# Designing a minibinder against an ECF sigma factor from Balneolaceae

The target is an ECF-subfamily RNA polymerase sigma-70 factor from Balneolaceae, or possibly one domain of it. The site is a helical surface mixing aromatic and charged side chains.

Target sequence: MGNEKGYVQGIINGERWAFKAIFLEHYEPLCNFCWRYTRSRAVSEDLVQEVFADLWDLKETLDPDKSLKVYLYQAVKNKGYDYVAHQKVVRKYQADQRHDQKEEVHQKMITQEDKAFIKAARQAIDALPPRAQQTYVLHRQDGLTYREIAEVMDVTVKTVESQMSRALDMLRSRLRNNSPDQVTERTIAKIFSIRDTGTE

Starting 77-residue binder: DFSSLSSSELKILRRLLEEAFAGGSSEDKEFLRRLFAGDISIDEFISFRREYKKRSNGSSAARVVLRLLWIAFFNND

Here is the predicted structure of the unmutated complex.
């Protein structure tokens, strides 16, 4: 994403190109982020689509001095929390829930060796404590700065730094000990950027 | 994938949406015509989606239609 303020101004001005660009840039990362709350791809897409519809409805109230990325992630977090809270109420008063299916996630053409490594990496990330996991994913996969993560998660930048350090230490240890292939510490660092090159 | 459909993919998308709304009102069919002509504003699009979502009762078929509507919107001026 180049000039975020230009996109925000385009949205305020009712411009389709700006809305389309923001949608295409953030849709998949927001769905992946939302999934951590909903555990359903279908529900996550519904909620993220609602966030974009709401963004358009409220475009005149957008603050050009605030990060649009942070706004979107905060909105998705709030929708996810509301969904989880609502599900607890529904389960209390209504019928059995159905098992959500995760296999609707996109299938990619990947070699057998790549599949094994990707699976091990995913398992290591999934095993992180919840706060360290969210911090790592927001930074490394979604490209948020430490300051942006602090705003989204309502914590200090120092906390974000600590959670990233914890995540990287655990990933390094877990992948080194449980890798199915000859994956060296250097190889792991290259692929996940797990080294001391954290972004400030 | 919400971007960059070929002409043949757009024709298939149009047929799928027209089939989904075959039993729909004349207003629904006119909306689809305008959508594929690029004559729908974002405000009109969002309003239509919300009305459709309300009346469709959250079915899995409706979720497919709602996703296809975004794809059509972004692929038509």
């Amino acid at each position: 994403m180049g000039n975020e303020k230009g996109y925000v101004q385009g949205i305020i001005n009712g411009e389709r190109w700006a809305f389309k660009a923001i949608f295409l840039e953030h849709y998949e990362p927001l769905c992946n982020f939302c999934w951590r709350y909903t555990r359903s791809r279908a529900v996550s897409e519904d909620l993220v689509q609602e966030v974009f519809a709401d963004l358009w409805d409220l475009k005149e109230t957008l603050d050009p001095d605030k990060s649009l990325k942070v706004y979107l992630y905060q909105a998705v977090k709030n929708k996810g929390y509301d969904y989880v809270a609502h599900q607890k109420v529904v389960r209390k008063y209504q019928a059995d829930q159905r098992h959500d299916q995760k296999e609707e996630v996109h299938q990619k053409m990947i070699t057998q060796e790549d599949k094994a490594f990707i699976k091990a990496a995913r398992q290591a990330i999934d095993a992180l404590p919840p706060r360290a996991q969210q911090t790592y994913v927001l930074h490394r996969q979604d490209g948020l700065t430490y300051r942006e993560i602090a705003e989204v998660m309502d914590v200090t930048v120092k906390t974000v730094e600590s959670q990233m350090s914890r995540a990287l230490d655990m990933l390094r240890s877990r992948l080194r000990n449980n890798s199915p292939d000859q994956v060296t510490e250097r190889t792991i660092a290259k692929i996940f950027s797990i080294r001391d090159t954290g972004t400030e | 994938d919400f971007s960059s459909l070929s002409s043949s993919e757009l024709k298939i998308l149009r047929r799928l949406l027209e089939e989904a709304f075959a039993g729909g009102s004349s207003e629904d069919k006119e909306f689809l015509r305008r959508l594929f002509a690029g004559d729908i504003s974002i405000d009109e699009f969002i309003s239509f989606r919300r009305e459709y979502k309300k009346r469709s009762n959250g079915s899995s078929a409706a979720r497919v239609v709602l996703r296809l509507l975004w794809i059509a919107f972004f692929n038509n001026d």

Every structure and binding effect here, however believable, is computed rather than measured. Edited residues always belong to the binder, and the first running best is the starting design.

## Helices 3 and 4 of the binder

Trial 1 combines Ile42Val, Arg49Lys and Asn76Gly. Ile42 packs against target Arg16, Phe19 and Trp56, Arg49 hydrogen-bonds to target Gln49, and Asn76 makes a backbone hydrogen bond with target Arg16. For this variant, we'd expect binding on par with the running best's, so it is set aside. Val42 keeps all three partners, and Lys49 forms a salt bridge with target Glu50, perhaps offsetting the lost hydrogen bonds.

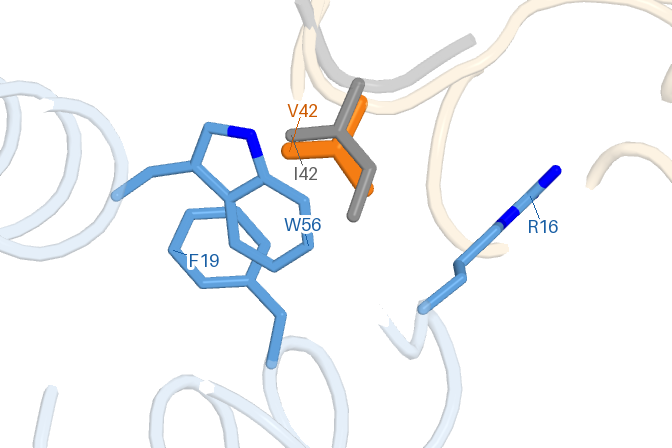
Ile42Val beside target Arg16, Phe19 and Trp56, with the old side chain gray, the new one orange and target residues blue. Throughout, dashed lines are the polar contacts of just the one model drawn; a bond that most other predictions lack is treated as absent in the text.

Trial 2 pairs Arg63Tyr with Val64Glu. Arg63 lies against target Ala42 and Asp46, while Val64 has no steady contact. Benchmarked against the running best, the variant ranks higher for predicted binding, and both edits carry forward. Tyr63 additionally reaches target Val43, and binder Arg49 gains a salt bridge to target Asp46. A ring plausibly covers this small nonpolar patch better, though Glu64, still making no steady contact, could help indirectly.

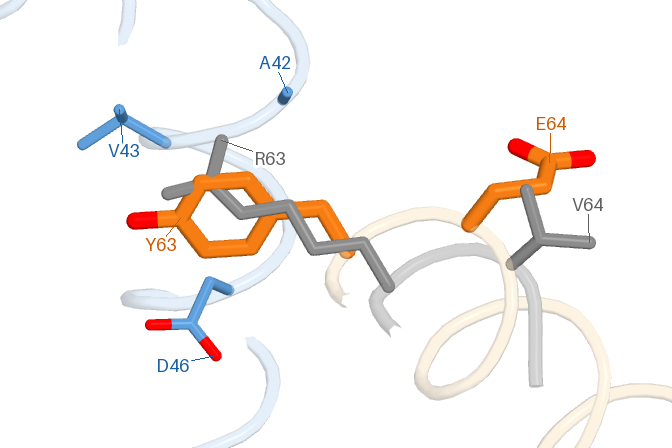
Arg63Tyr and Val64Glu, with target Ala42, Val43 and Asp46.

Trial 3 makes Arg50Glu, Tyr63Trp and Phe73Leu. Arg50 forms salt bridges with target Asp54 and Asp57, Tyr63 covers the patch just described, and Phe73 packs and backbone-bonds with target Arg16. In this variant, the predicted interaction is greatly weakened, and the edits are dropped. No reliable bound arrangement emerges. Placing a carboxylate among the target's acids is the obvious suspect, but the other edits may contribute.

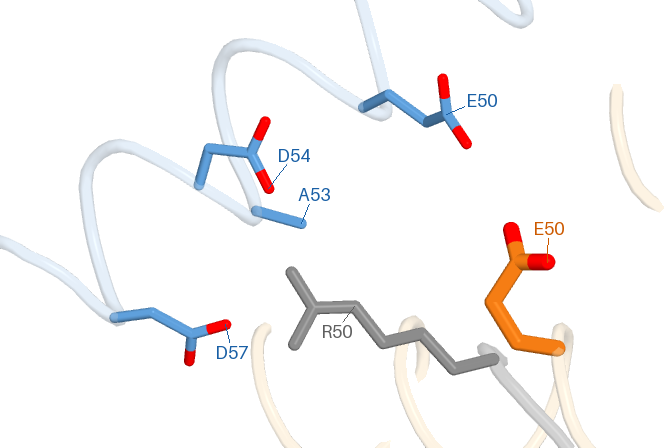
Arg50Glu laid onto the earlier design's pose, with target Glu50, Ala53, Asp54 and Asp57.

## Around the target's aromatic and acidic patches

Trial 4 brings Ile40Pro, Leu66Val and Phe74Tyr. Ile40 backbone-bonds with target Arg16, Leu66 grazes target Asp46 and Gln49, and Phe74 packs against target Phe19, Lys20 and Phe23. We'd expect much weaker binding than the running best's, so nothing is kept. Pro40 retains its bond and Val66 stays marginal, but Tyr74 trades target Phe19 and Phe23 for Leu24. Binder Lys53 also loses its salt bridge to target Glu50, and binder Phe73 its backbone bond. The hydroxyl may suit this nonpolar spot poorly, or proline may strain the loop.

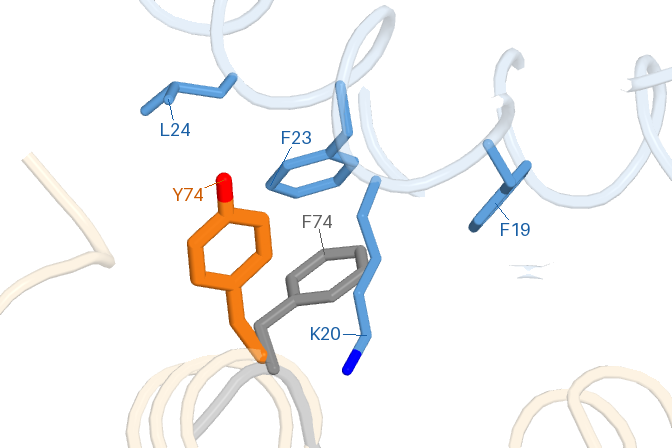
Phe74Tyr, with target Phe19, Lys20, Phe23 and Leu24.

Trial 5 tries Asp43Asn, Lys53Tyr and Asp77Lys. Asp43 hydrogen-bonds to target Trp56, Lys53 bridges target Asp46 and Glu50, and Asp77 rests on target Arg16. Against the running best, the variant ranks far lower for predicted binding and is discarded. Asn43 keeps its bond, Tyr53 hydrogen-bonds to Asp46 but cannot form salt bridges, and Lys77 hardly reaches Arg16. Poorer charge matching at 53 and 77 is a likely cause.

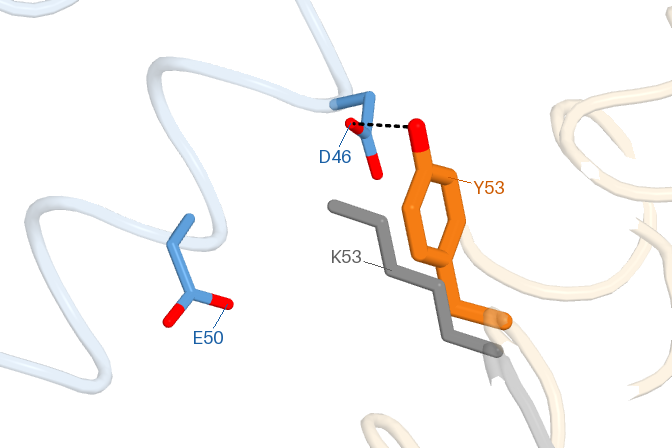
Lys53Tyr, with target Asp46 and Glu50.

Trial 6 combines Phe2Leu and Phe73Ser. Phe2 sits on target Phe23 and Tyr27, and Phe73 on target Arg16. The modelled interaction is weakened, and neither edit stays. Leu2 only brushes target Leu24, while Ser73 hydrogen-bonds to Arg16 without packing against it. Both edits give up buried surface, which probably accounts for the loss.

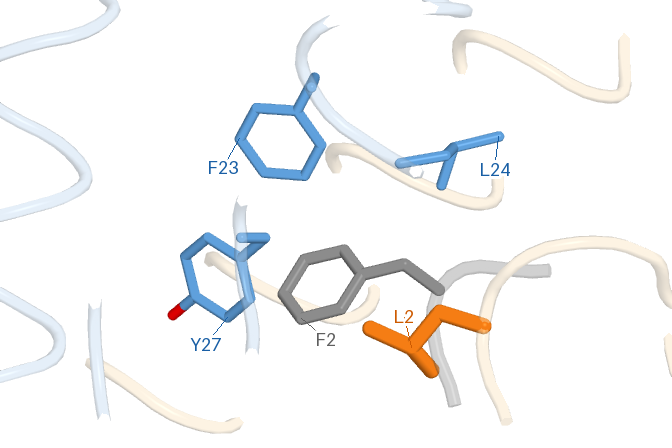
Phe2Leu, with target Phe23, Leu24 and Tyr27.

Trial 7 makes Ile46Thr and Phe73Tyr. Ile46 packs against target Ala53 and Trp56, and Phe73 again starts on target Arg16. Here we'd expect far weaker binding, and the running best stands. The model finds no convincing placement for this binder. Each edit introduces a hydroxyl into a packing side chain, and burying one without a partner may be costly.

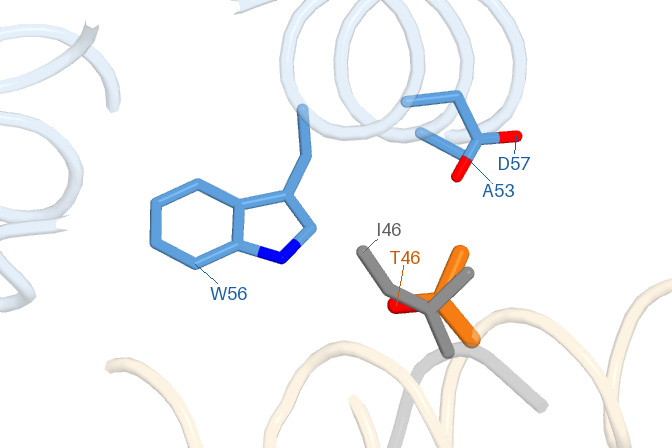
Ile46Thr, with target Ala53, Trp56 and Asp57.

## The end of helix 4 and the binder's N-terminal region

Trial 8 combines Leu16Arg, Phe74Leu and Asn76Thr. Binder Leu16 has no steady contact, Phe74 packs against target Phe19, Lys20 and Phe23, and Asn76 now only skims target Arg16. Compared with the running best, the variant ranks higher for predicted binding, so all three edits carry forward. Leu74 keeps Lys20 and Phe23 but leaves Phe19, the other two positions remain peripheral, and binder Arg49 gains a hydrogen bond to target Asp46's backbone. These contacts don't clearly explain the gain.

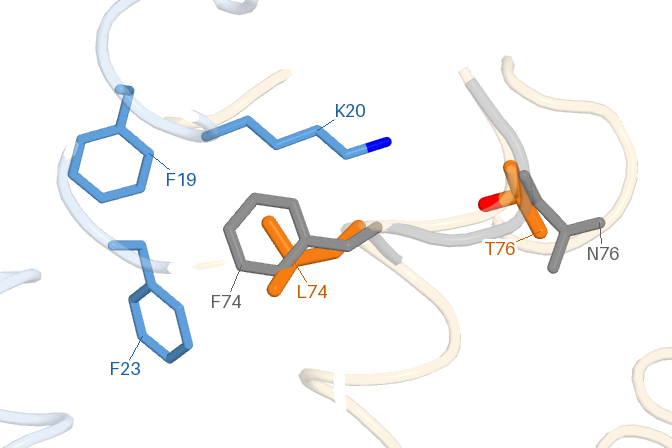
Phe74Leu and Asn76Thr, with target Phe19, Lys20 and Phe23.

Trial 9 pairs Arg67Lys with the reversal Leu74Phe. Arg67 lightly touches target Glu45 and Gln49, and Leu74 lies on target Lys20 and Phe23. The predicted interaction is preserved at about the same level, and the running best stays. Phe74 regains target Phe19, while Lys67 bridges to Glu45 but sits near the like charge of target Arg41. Position 74 seems to accept either hydrophobic residue, which cautions against crediting leucine alone for trial 8.

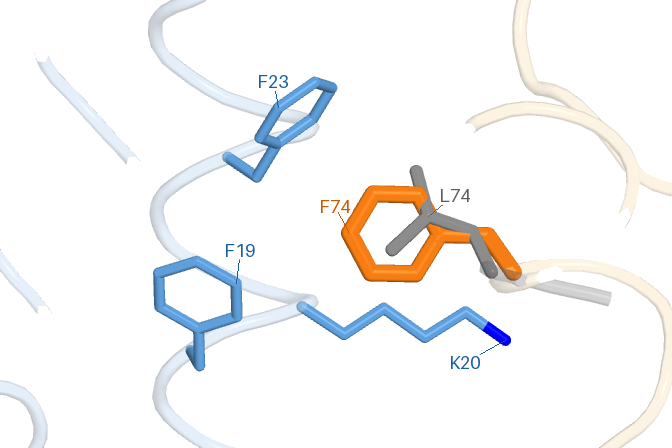
Leu74Phe, with target Phe19, Lys20 and Phe23.

Trial 10 makes Phe2Met, Ser8Glu and Ile42Val. Phe2 contacts target Phe23 and Tyr27, Ser8 has no steady partner, and Ile42 contacts target Arg16, Phe19 and Trp56. We'd expect binding to match the running best's, and the edits are left behind. Met2 and Val42 retain those partners, and Glu8 gains none. Methionine's flexible length may let it reach where leucine did not.

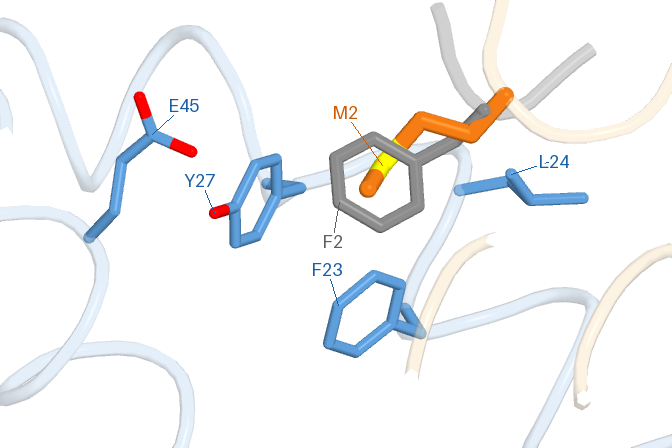
Phe2Met, with target Phe23, Leu24, Tyr27 and Glu45.

## Near target Asp46 and the nonpolar contacts

Trial 11 brings Ile12Glu, Ala20Lys and Leu66Lys. Binder Ile12 and Ala20 lack steady contacts, and Leu66 grazes target Asp46 and Gln49. The variant ranks about equally with the running best for predicted binding and isn't adopted. Positions 12 and 20 stay uninvolved. Lys66 bridges to Asp46, but binder Lys53 stops packing there and binder Trp70 loses a hydrogen bond to target Gln49, so gains and losses may cancel.

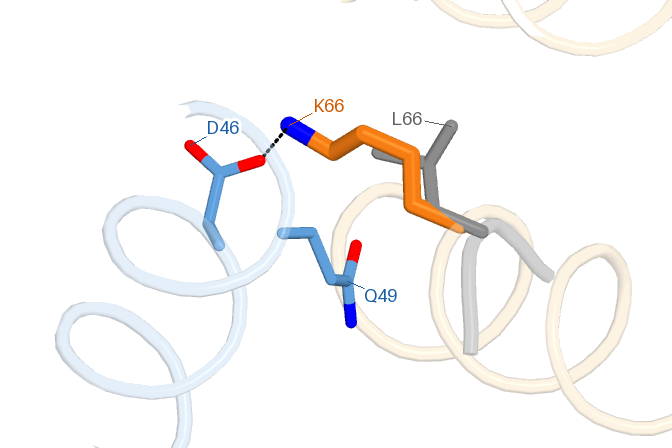
Leu66Lys, with target Asp46 and Gln49.

Trial 12 pairs Ile40Val with Leu66Lys, starting from Ile40's backbone bond to target Arg16 and Leu66's glancing contacts. The modelled interaction is essentially preserved, and neither edit is kept. Val40 retains the bond, as suits a main-chain contact. Lys66 repeats its trade, and binder Arg49 also loses its bond to target Asp46's backbone.

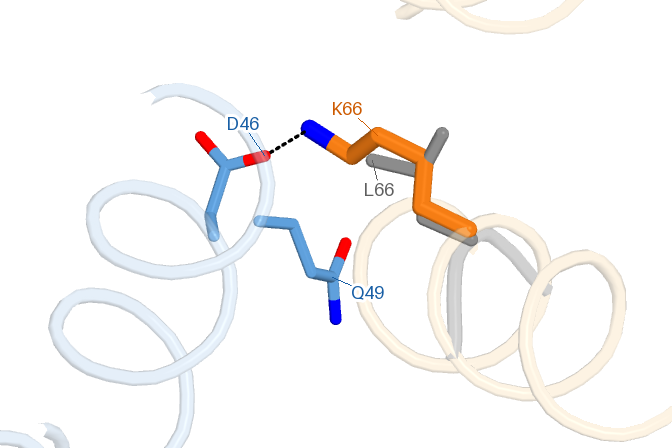
Leu66Lys in trial 12, beside target Asp46 and Gln49.

Trial 13 combines Ile46Met, Arg49Lys and Leu74Gln. Ile46 packs against target Ala53 and Trp56, Arg49 engages target Asp46, Gln49 and Glu50, and Leu74 covers target Lys20 and Phe23. We'd expect much weaker binding than the running best's, so the variant is dropped. The binder shifts: Met46 swaps Trp56 for target Phe19, Lys49 retains only a faint touch on Gln49, and Gln74 keeps its neighbours but is polar. Since Lys49 is tolerated in trial 1, the other edits or the combination may be responsible.

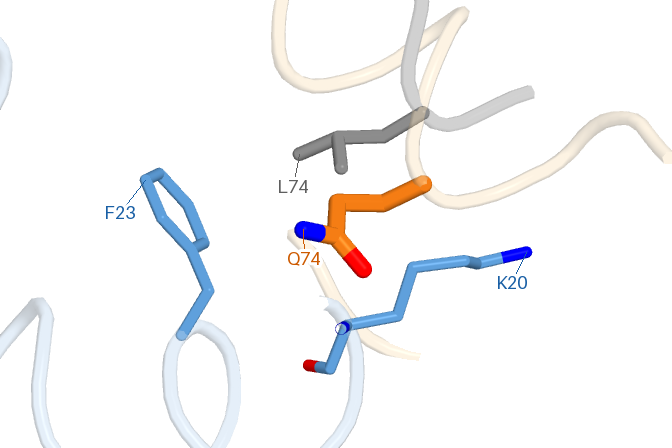
Leu74Gln, with target Lys20 and Phe23.

Trial 14 makes Leu66Lys and Asp77Asn. Leu66 again skims target Asp46 and Gln49, while Asp77 packs and forms a salt bridge with target Arg16. Predicted binding ranks level with the running best, which remains in place. Lys66 makes its familiar trade, Asn77 backbone-bonds with Arg16, and binder Phe73 loses its own such bond. The negative charge at 77 therefore looks dispensable here.

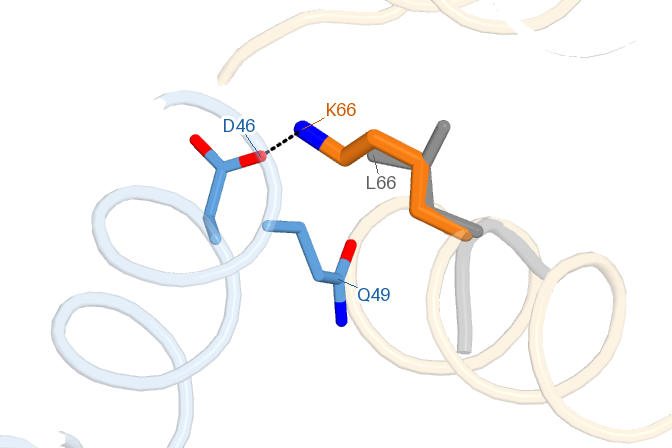
Leu66Lys in trial 14, near target Asp46 and Gln49.

Trial 15 pairs Phe2Met, at target Phe23 and Tyr27, with Ile42Val, at target Arg16, Phe19 and Trp56. The predicted interaction is preserved without clear gain, and the edits aren't carried forward. Both new residues keep those partners, again suggesting some latitude in nonpolar shape.

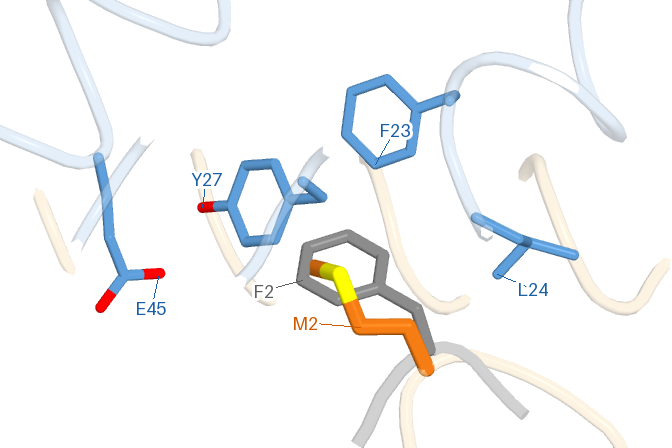
Phe2Met, shown with target Phe23, Leu24, Tyr27 and Glu45.

## What this target wants

The overall best comes from trial 8, carries Leu16Arg, Arg63Tyr, Val64Glu, Phe74Leu and Asn76Thr, and is predicted to bind far better than the start.

Final sequence: DFSSLSSSELKILRRRLEEAFAGGSSEDKEFLRRLFAGDISIDEFISFRREYKKRSNGSSAAYEVLRLLWIAFLNTD

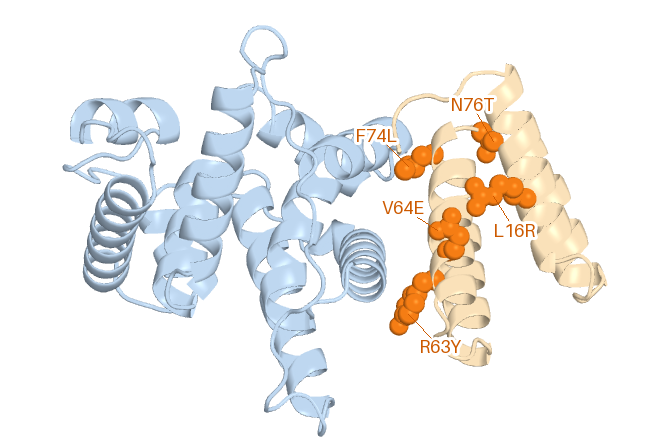
The whole final complex, with the target pale blue, the binder pale orange and side chains that differ from the start as orange spheres.

The predictions favor nonpolar cover for target Phe19, Phe23, Tyr27 and Trp56. On the binder, that means Phe or Met at 2, Ile or Val at 42, Ile at 46, Leu or Phe at 74, and Trp70, which no trial alters. They also favor Tyr63 over target Ala42 and Val43, and Phe73 against target Arg16.

The target's acidic stretch of Asp46, Glu50, Asp54 and Asp57 appears to want positive residues at binder positions 49, 50 and 53, although another at 66 brings no net predicted gain. Avoid an acid at 50, loss of charge at 53, lysine at 77, proline at 40, and polar replacements at 46, 73 or 74. Each of these appears only alongside other edits, so the individual warnings remain inferences.